# A nanobody against an Isosphaeraceae carbonic anhydrase

A histidine sat midway along a short β-strand of the target, a carbonic anhydrase from Isosphaeraceae, beside a largely hydrophobic helix face. Strand and helix together formed the core of the nanobody's site. All structures here were predicted, and every outcome was computed from their interfaces rather than measured.

Target: MAADRQLDQYLKSVIDPMLKEDGDKVLLLSCIDLRFPNRIIDTMDGLGYRGKYYHLAMAGASHAARHNAEWTATFEQHLDFAVAEGHVKGVIILDHMDCKAYELYENVPPNSEEERLRHIEVASSVAIAVVERHPTLAGYVHAYLMPKELTEEIAHA

Starting nanobody: QVQLVESGGGLVQAGGSLRLSCAASRRISRLANMAWFRQAPGKEREFVAKINIKTGSTTYGDSVKGRFTISRDNAEYLVYLQMDSLKPEDTAVYYCAATPVNWAGYGQDLFSYWGQGTQVTVSS

Co-folded model of the target and the binder:
């Protein structure tokens, strides 16, 4: 439906400019929520990005990358490796509404305005930290918050 | 820390033009997007225009499309809003905003840094 097209259109619009040369890759950070991995893979393949990205799935995506000492360190080590050895030219953060990690660890009601705002706050903080750590990524940290409607569509597929 | 300072607001007659400027305290290249919002008395803050600092790509609110132009000068750490064919309903405080993240969307909550605002008044 319309929500599916919005994700596809978004990903194409931000990834194409980052893949300027052979060997260029992006780093995709998403949640471990089992509703999404197959859909994300299918979307990336359908857009022609097979072999063009590294996929890191962590609980809460942006939450793990910023608000958990051990998980954040792991994200940072993977980011360092991807930049240094993987020819990564940008980062895409795919958070989603109705996130259990946000409910439990960010203390927000699921599918609430509070959850939406917390995703925005935390993903923005991740982007600031990524750019401070790797200034060459300035301007190339992208975020998408999958809305409730899309998470419900994916859950029924 | 990123600090944003707007300038160029003032009083102008309907049909006139005005150019707003936003200066960032950091190099503009460390930001992903900069935008203008506006807020009229008693109304919600409204998106006006956004520019991607790296690509120069722009997005405009429906009410200003064709009349306003957002642009950048990375060498001077400035973003501009050229406002042409001004109408009384353009009267508002105009805010510059910035974010290090390329969000899908342009809601005010997506922006991390904000200026103090500059008043634009369009007389009939």
């Amino acid at each position: 439906m319309a929500a599916d097209r919005q994700l596809d259109q978004y990903l194409k619009s931000v990834i194409d400019p980052m893949l300027k040369e052979d060997g260029d890759k992006v780093l995709l950070l998403s949640c471990i929520d089992l509703r999404f991995p197959n859909r994300i893979i299918d979307t990336m393949d359908g857009l022609g990005y097979r072999g063009k990205y590294y996929h890191l799935a962590m609980a809460g995506a942006s939450h793990a990358a910023r608000h958990n000492a051990e998980w954040t360190a792991t994200f940072e080590q993977h980011l360092d490796f991807a930049v240094a050895e993987g020819h990564v030219k940008g980062v895409i953060i795919l958070d989603h509404m109705d996130c259990k990690a946000y409910e439990l660890y960010e203390n927000v009601p699921p599918n609430s305005e509070e959850e939406r705002l917390r995703h925005i706050e935390v993903a923005s903080s991740v982007a600031i930290a990524v750019v401070e750590r790797h200034p060459t990524l300035a301007g190339y940290v992208h975020a998408y918050l999958m809305p409730k409607e899309l998470t419900e569509e994916i859950a029924h597929a | 820390q990123v600090q944003l300072v707007e300038s160029g607001g003032g009083l102008v007659q309907a049909g006139g033009s005005l150019r707003l400027s936003c200066a960032a305290s950091r190099r503009i290249s460390r930001l992903a997007n900069m935008a203008w919002f506006r807020q009229a008395p008693g109304k919600e803050r409204e998106f006006v225009a956004k520019i991607n600092i790296k690509t120069g790509s722009t997005t405009y609110g429906d009410s200003v499309k064709g009349r306003f132009t957002i642009s950048r000068d990375n060498a001077e750490y400035l973003v501009y809003l050229q406002m042409d064919s001004l109408k009384p309903e353009d009267t508002a405080v105009y805010y510059c905003a910035a974010t290090p993240v390329n969000w899908a969307g342009y809601g005010q909550d997506l922006f991390s840094y904000w200026g103090q605002g500059t008043q634009v008044t369009v007389s009939s």

Numbering runs sequentially along each chain, with no antibody scheme. Each mutant was built on and compared with the incumbent, the best design up to that point.

## CDR3 along the target strand

Val101Pro replaced a CDR3 valine that rested on target Ser124, Ala127 and Ala143, between helix and strand. The result was a large predicted loss, with no reliable binding pose. Proline restricts the backbone and lacks an amide hydrogen, which may have upset the neighbouring strand pairing.

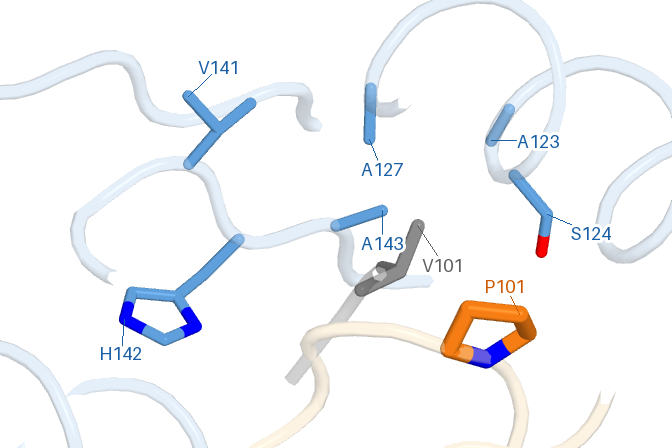
Val101Pro near target Ser124, Ala127 and Ala143, with the old side chain gray, the new one orange and target residues blue. In every panel, a dashed line is a polar contact in that particular model; some don't hold up in repeat predictions, and the text doesn't count them.

Asn102His altered the residue whose backbone paired with target Val141 and Ala143; it also hydrogen-bonded to target Tyr10, Gly139 and His142. This mutant underperformed badly in silico. No dependable complex emerged, so there were no contacts to explain why.

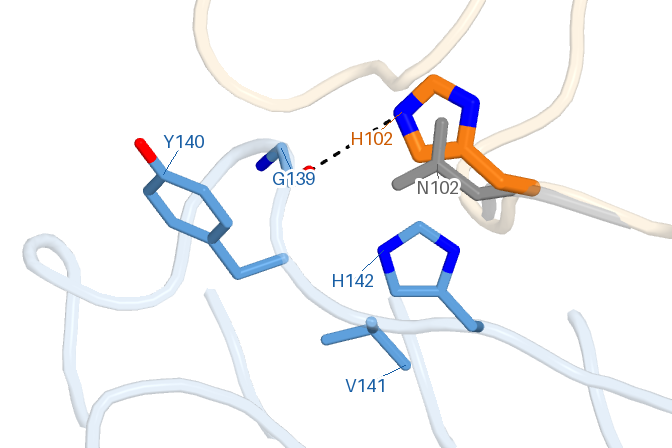
Asn102His beside target residues Gly139 to His142.

Val101Pro + Ala104Val + Leu110Gln changed three CDR3 contacts. Besides the valine, Ala104 had touched target Tyr10 and Tyr144 and paired with the Ala143 backbone, while Leu110 had leaned on target Ile120. A heavy predicted loss followed, and the pose became uncertain. The proline had done as much alone, so the other swaps could not be judged.

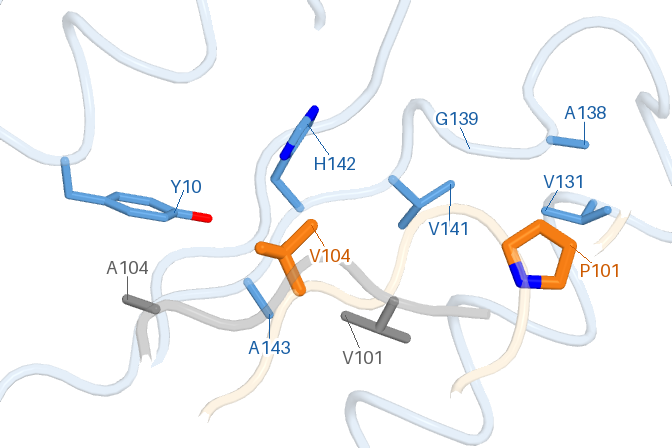
Val101Pro and Ala104Val laid onto the incumbent's pose, near target Tyr10 and Val141 to Ala143.

In Arg30Asn + Trp103Tyr + Asp109Trp, the CDR1 arginine had only grazed the target. Trp103 had lain against target Ile120, Ala123 and Ala143, and Asp109 had formed a salt bridge with target Arg116. The mutant fell far below the incumbent in silico and had no trustworthy pose. A smaller ring or the missing charge pair could each have contributed.

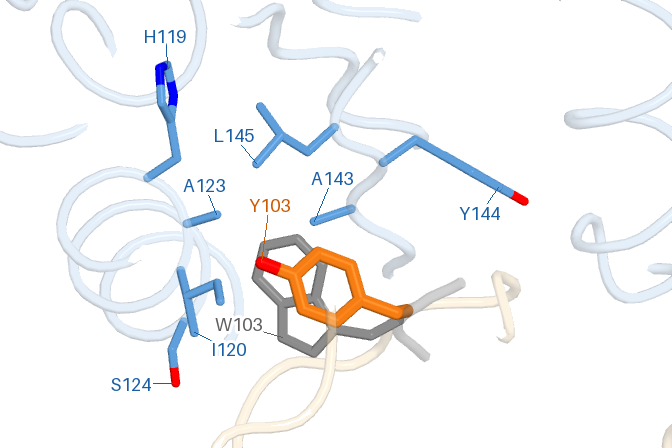
Trp103Tyr among target Ile120, Ala123 and Ala143.

Asn102Ser shortened the side chain that lay against target His142. The prediction was essentially unchanged, and the incumbent stayed. Serine gave up the bond to target Gly139 but kept the strand pairing and the bonds to Tyr10 and His142, suggesting that the Gly139 bond was dispensable.

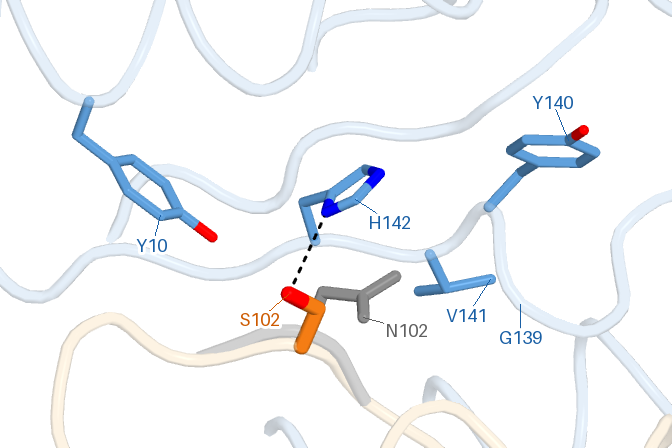
Asn102Ser with target Tyr10, Gly139 and His142.

## The helix face and CDR1

Pro100His swapped a CDR3 residue that sat on target Ile128. It came out level in silico and was not kept. Histidine covered the same isoleucine. Elsewhere, binder Lys54 gained a hydrogen bond to the target Ala138 backbone and Asn102 lost its bond to His142, changes that may have cancelled out.

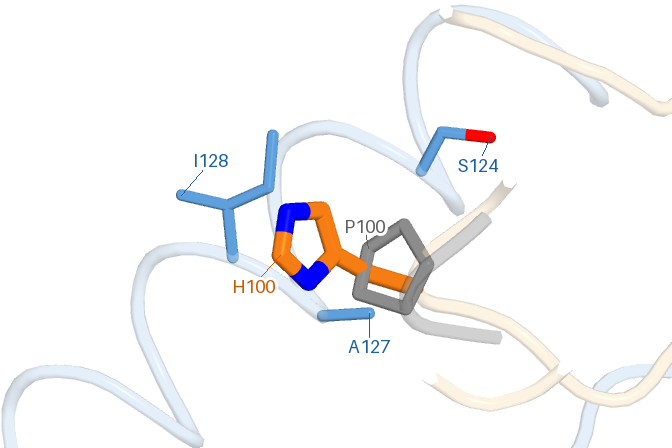
Pro100His next to target Ser124, Ala127 and Ile128.

Asn102Tyr + Ser112Asp + Tyr113His combined the strand-pairing position with two CDR3 residues that brushed target Ser124 and Ile128, respectively. It underperformed in silico. Tyr102 kept the pairing and packed against target Tyr10 and Val14, but lost the hydrogen bonds to Gly139 and His142. Asp112 remained peripheral and His113 had no stable contact. No single swap could be blamed.

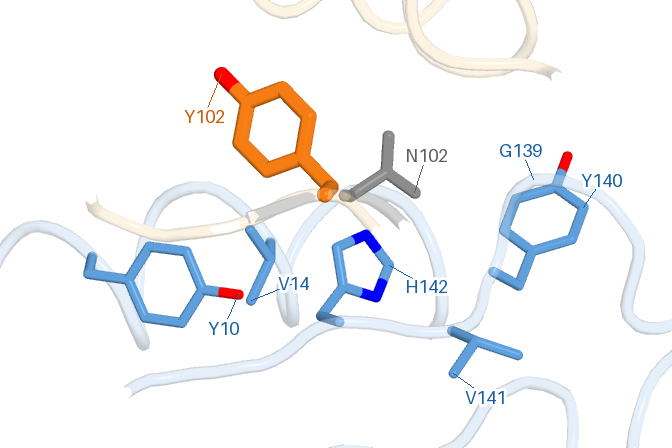
Asn102Tyr with target Tyr10, Val14 and His142.

Val101Arg + Asn102Leu + Tyr113Phe replaced the valine between helix and strand, its strand-pairing neighbour and the tyrosine at the edge of target Ile128. The predicted loss was severe, leaving no credible pose. A long, charged arginine plausibly fitted poorly in the valine's tight space, though it was not tested alone.

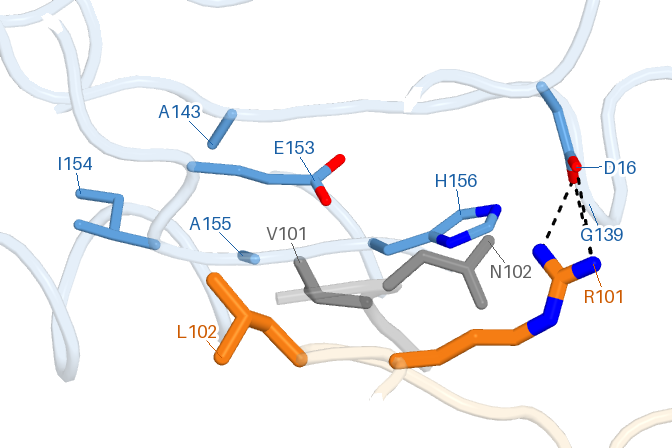
Val101Arg and Asn102Leu, drawn with target Asp16, Gly139, Ala143 and Glu153 to His156.

Leu31Gly + Ala32Glu + Asp109Glu began in CDR1, where Leu31 had no lasting contact and Ala32 skimmed target Gly139. Asp109 had bridged to target Arg116 and touched Leu117, but lay near the like-charged Glu113. Together the swaps gave a predicted loss. Glu109 kept the bridge and also reached target Ile120, Gly31 grazed Ala138 and Gly139, and Glu32 made no steady contact. These contacts did not explain the decline.

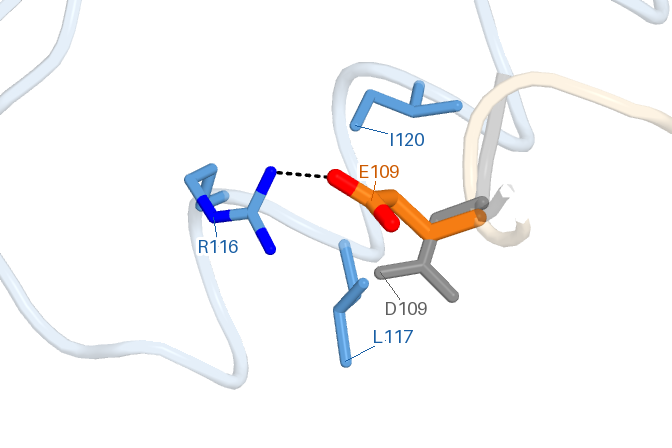
Asp109Glu facing target Arg116, Leu117 and Ile120.

Ser29Pro + Pro100Arg + Val101Leu changed a CDR1 serine at the fringe of target Ala138 and the two CDR3 residues covering target Ser124, Ala127 and Ile128. In silico it underperformed by a wide margin, without a settled pose. Bulkier side chains may have crowded the helix, but the swaps were not separated.

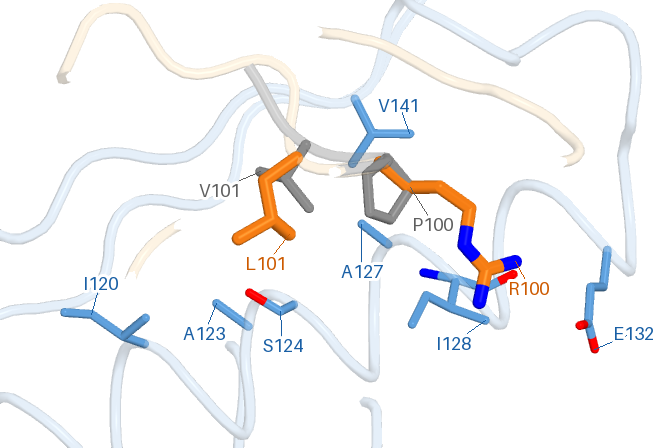
Pro100Arg and Val101Leu laid onto the incumbent's pose, near target Ser124, Ala127 and Ile128.

## Around target Arg116 and Tyr10

Asp109Pro replaced the salt-bridge partner of target Arg116. It brought a large predicted loss, and the nanobody could not be placed with confidence. Removing the charge, stiffening the loop, or both were likely causes.

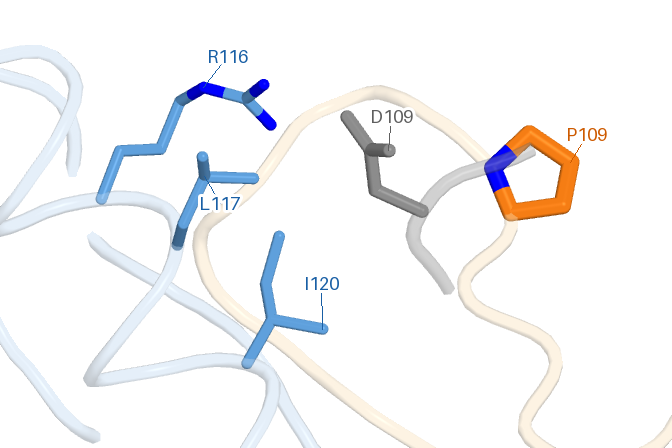
Asp109Pro laid onto the incumbent's pose, beside target Arg116, Leu117 and Ile120.

Ala104Asp put a charge where alanine had touched target Tyr10 and Tyr144 and paired with the Ala143 backbone. The mutant outperformed the incumbent in silico and replaced it. Asp104 itself held no steady contact, while binder Trp103 gained packing on target Tyr144 and Asn102 lost its hydrogen bond to His142. The loop may have settled differently, but the contacts gave no clear reason for the gain.

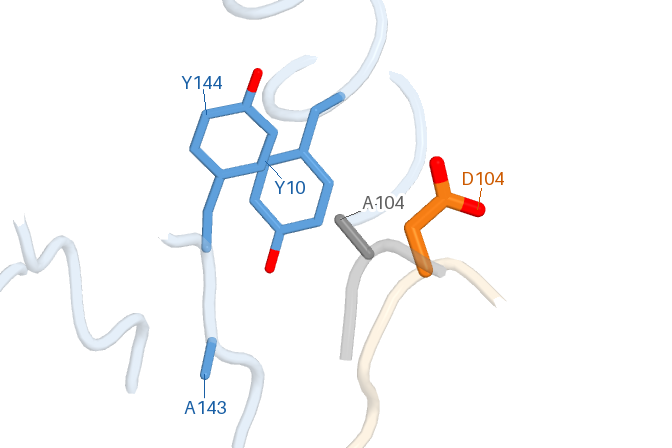
Ala104Asp near target Tyr10, Ala143 and Tyr144.

Asp109Glu, now alone and on the Asp104 background, lengthened the acid that paired with target Arg116 and lay near Glu113. A predicted gain made this the new incumbent. Glutamate kept the salt bridge, packed on target Leu117 and Ile120, and no longer sat close to Glu113. The extra methylene probably added packing and eased repulsion. The earlier loss with this swap may therefore have come from its CDR1 companions.

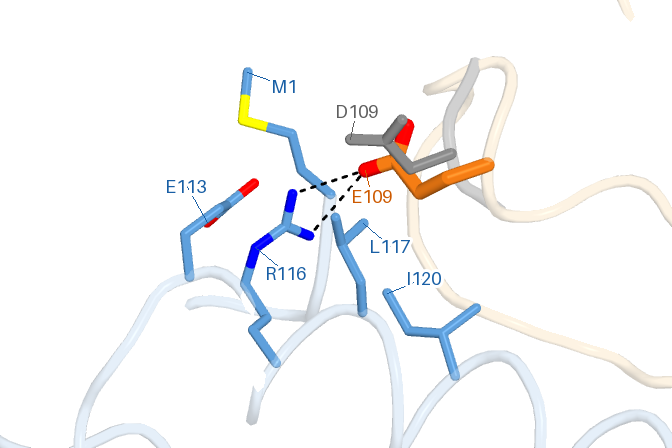
Asp109Glu among target Glu113, Arg116, Leu117 and Ile120.

## The centre of CDR3

Pro100Val + Asn102His + Tyr106Leu changed the proline on target Ile128, the asparagine bonded to target Gly139, Val141 and Ala143, and a tyrosine without stable contacts. The combination outperformed in silico and became the incumbent. Val100 covered target Ala127 as well as Ile128, His102 kept the strand pairing and the Gly139 bond, and Leu106 remained uninvolved. No swap could be credited individually. Since His102 alone had caused a large predicted loss in the starting design, its effect apparently depended on the surrounding loop.

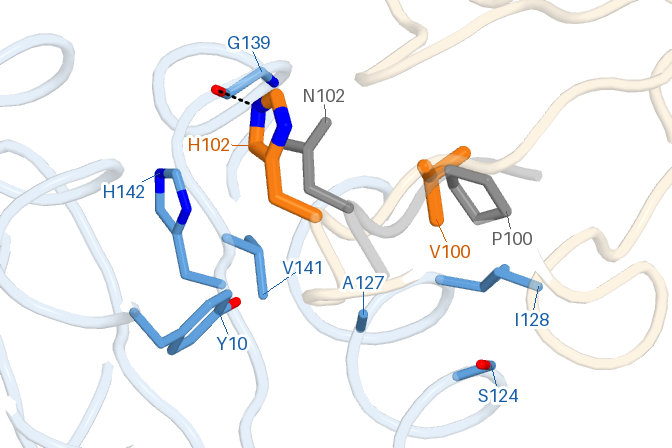
Pro100Val and Asn102His with target Ala127, Ile128, Gly139, Val141 and His142.

Arg30Glu + Val101Pro + Trp103Phe altered a marginal CDR1 contact and two central ones. Val101 by then touched target Ser124, Ala127 and Val141 to Ala143. Trp103 packed against target Ile120, Ala123, Ala143 and Tyr144 and hydrogen-bonded to Ser124. The outcome was a steep predicted loss, with no convincing pose. Proline was again a suspect, and phenylalanine lacks the indole's hydrogen-bond donor.

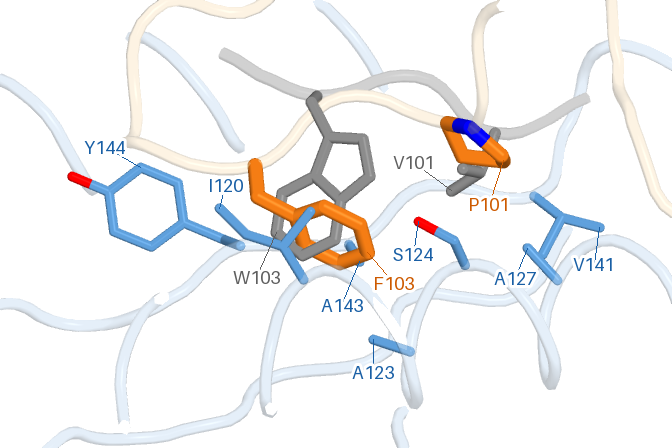
Val101Pro and Trp103Phe with target Ile120, Ser124, Ala127, Ala143 and Tyr144.

## What the site favored

The best design carried Pro100Val + Asn102His + Ala104Asp + Tyr106Leu + Asp109Glu. It far outperformed the start in silico, with a confidently predicted interface.

Final nanobody: QVQLVESGGGLVQAGGSLRLSCAASRRISRLANMAWFRQAPGKEREFVAKINIKTGSTTYGDSVKGRFTISRDNAEYLVYLQMDSLKPEDTAVYYCAATVVHWDGLGQELFSYWGQGTQVTVSS

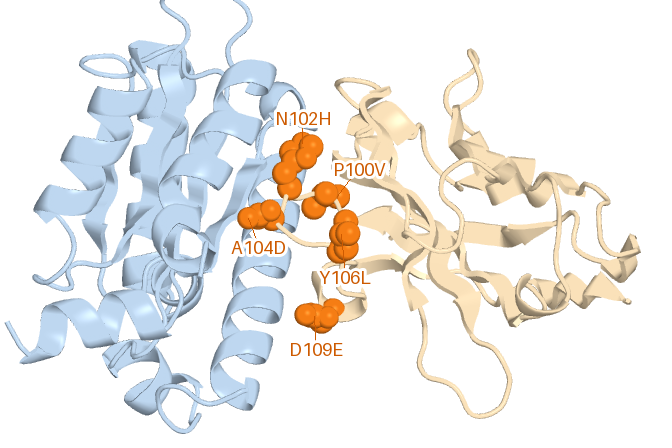
The final complex, with the target pale blue, the binder pale orange and side chains that differ from the start as orange spheres.

The predictions favored a CDR3 that paired with target Val141 and Ala143 through the backbone of position 102, where asparagine, serine or, in the right context, histidine served. On either side, compact Val101 and broad Trp103 packed between strand and helix. Every mutant replacing either lost heavily, although only Val101Pro was tested alone.

Along the helix, the favored binder set Val100, Leu110 and Tyr113 against target Ile120, Ala127 and Ile128, and offered target Arg116 an acid at 109, preferably glutamate. Aspartate was preferred to alanine at 104, and rested on target Tyr10 in the final model. At the rim, binder Lys54 packed on target Gly139 and Tyr140, and Arg26 formed a salt bridge with target Glu132. The predictions argued against proline at 101 or 109 and, less directly, against enlarging 101 or shrinking 103.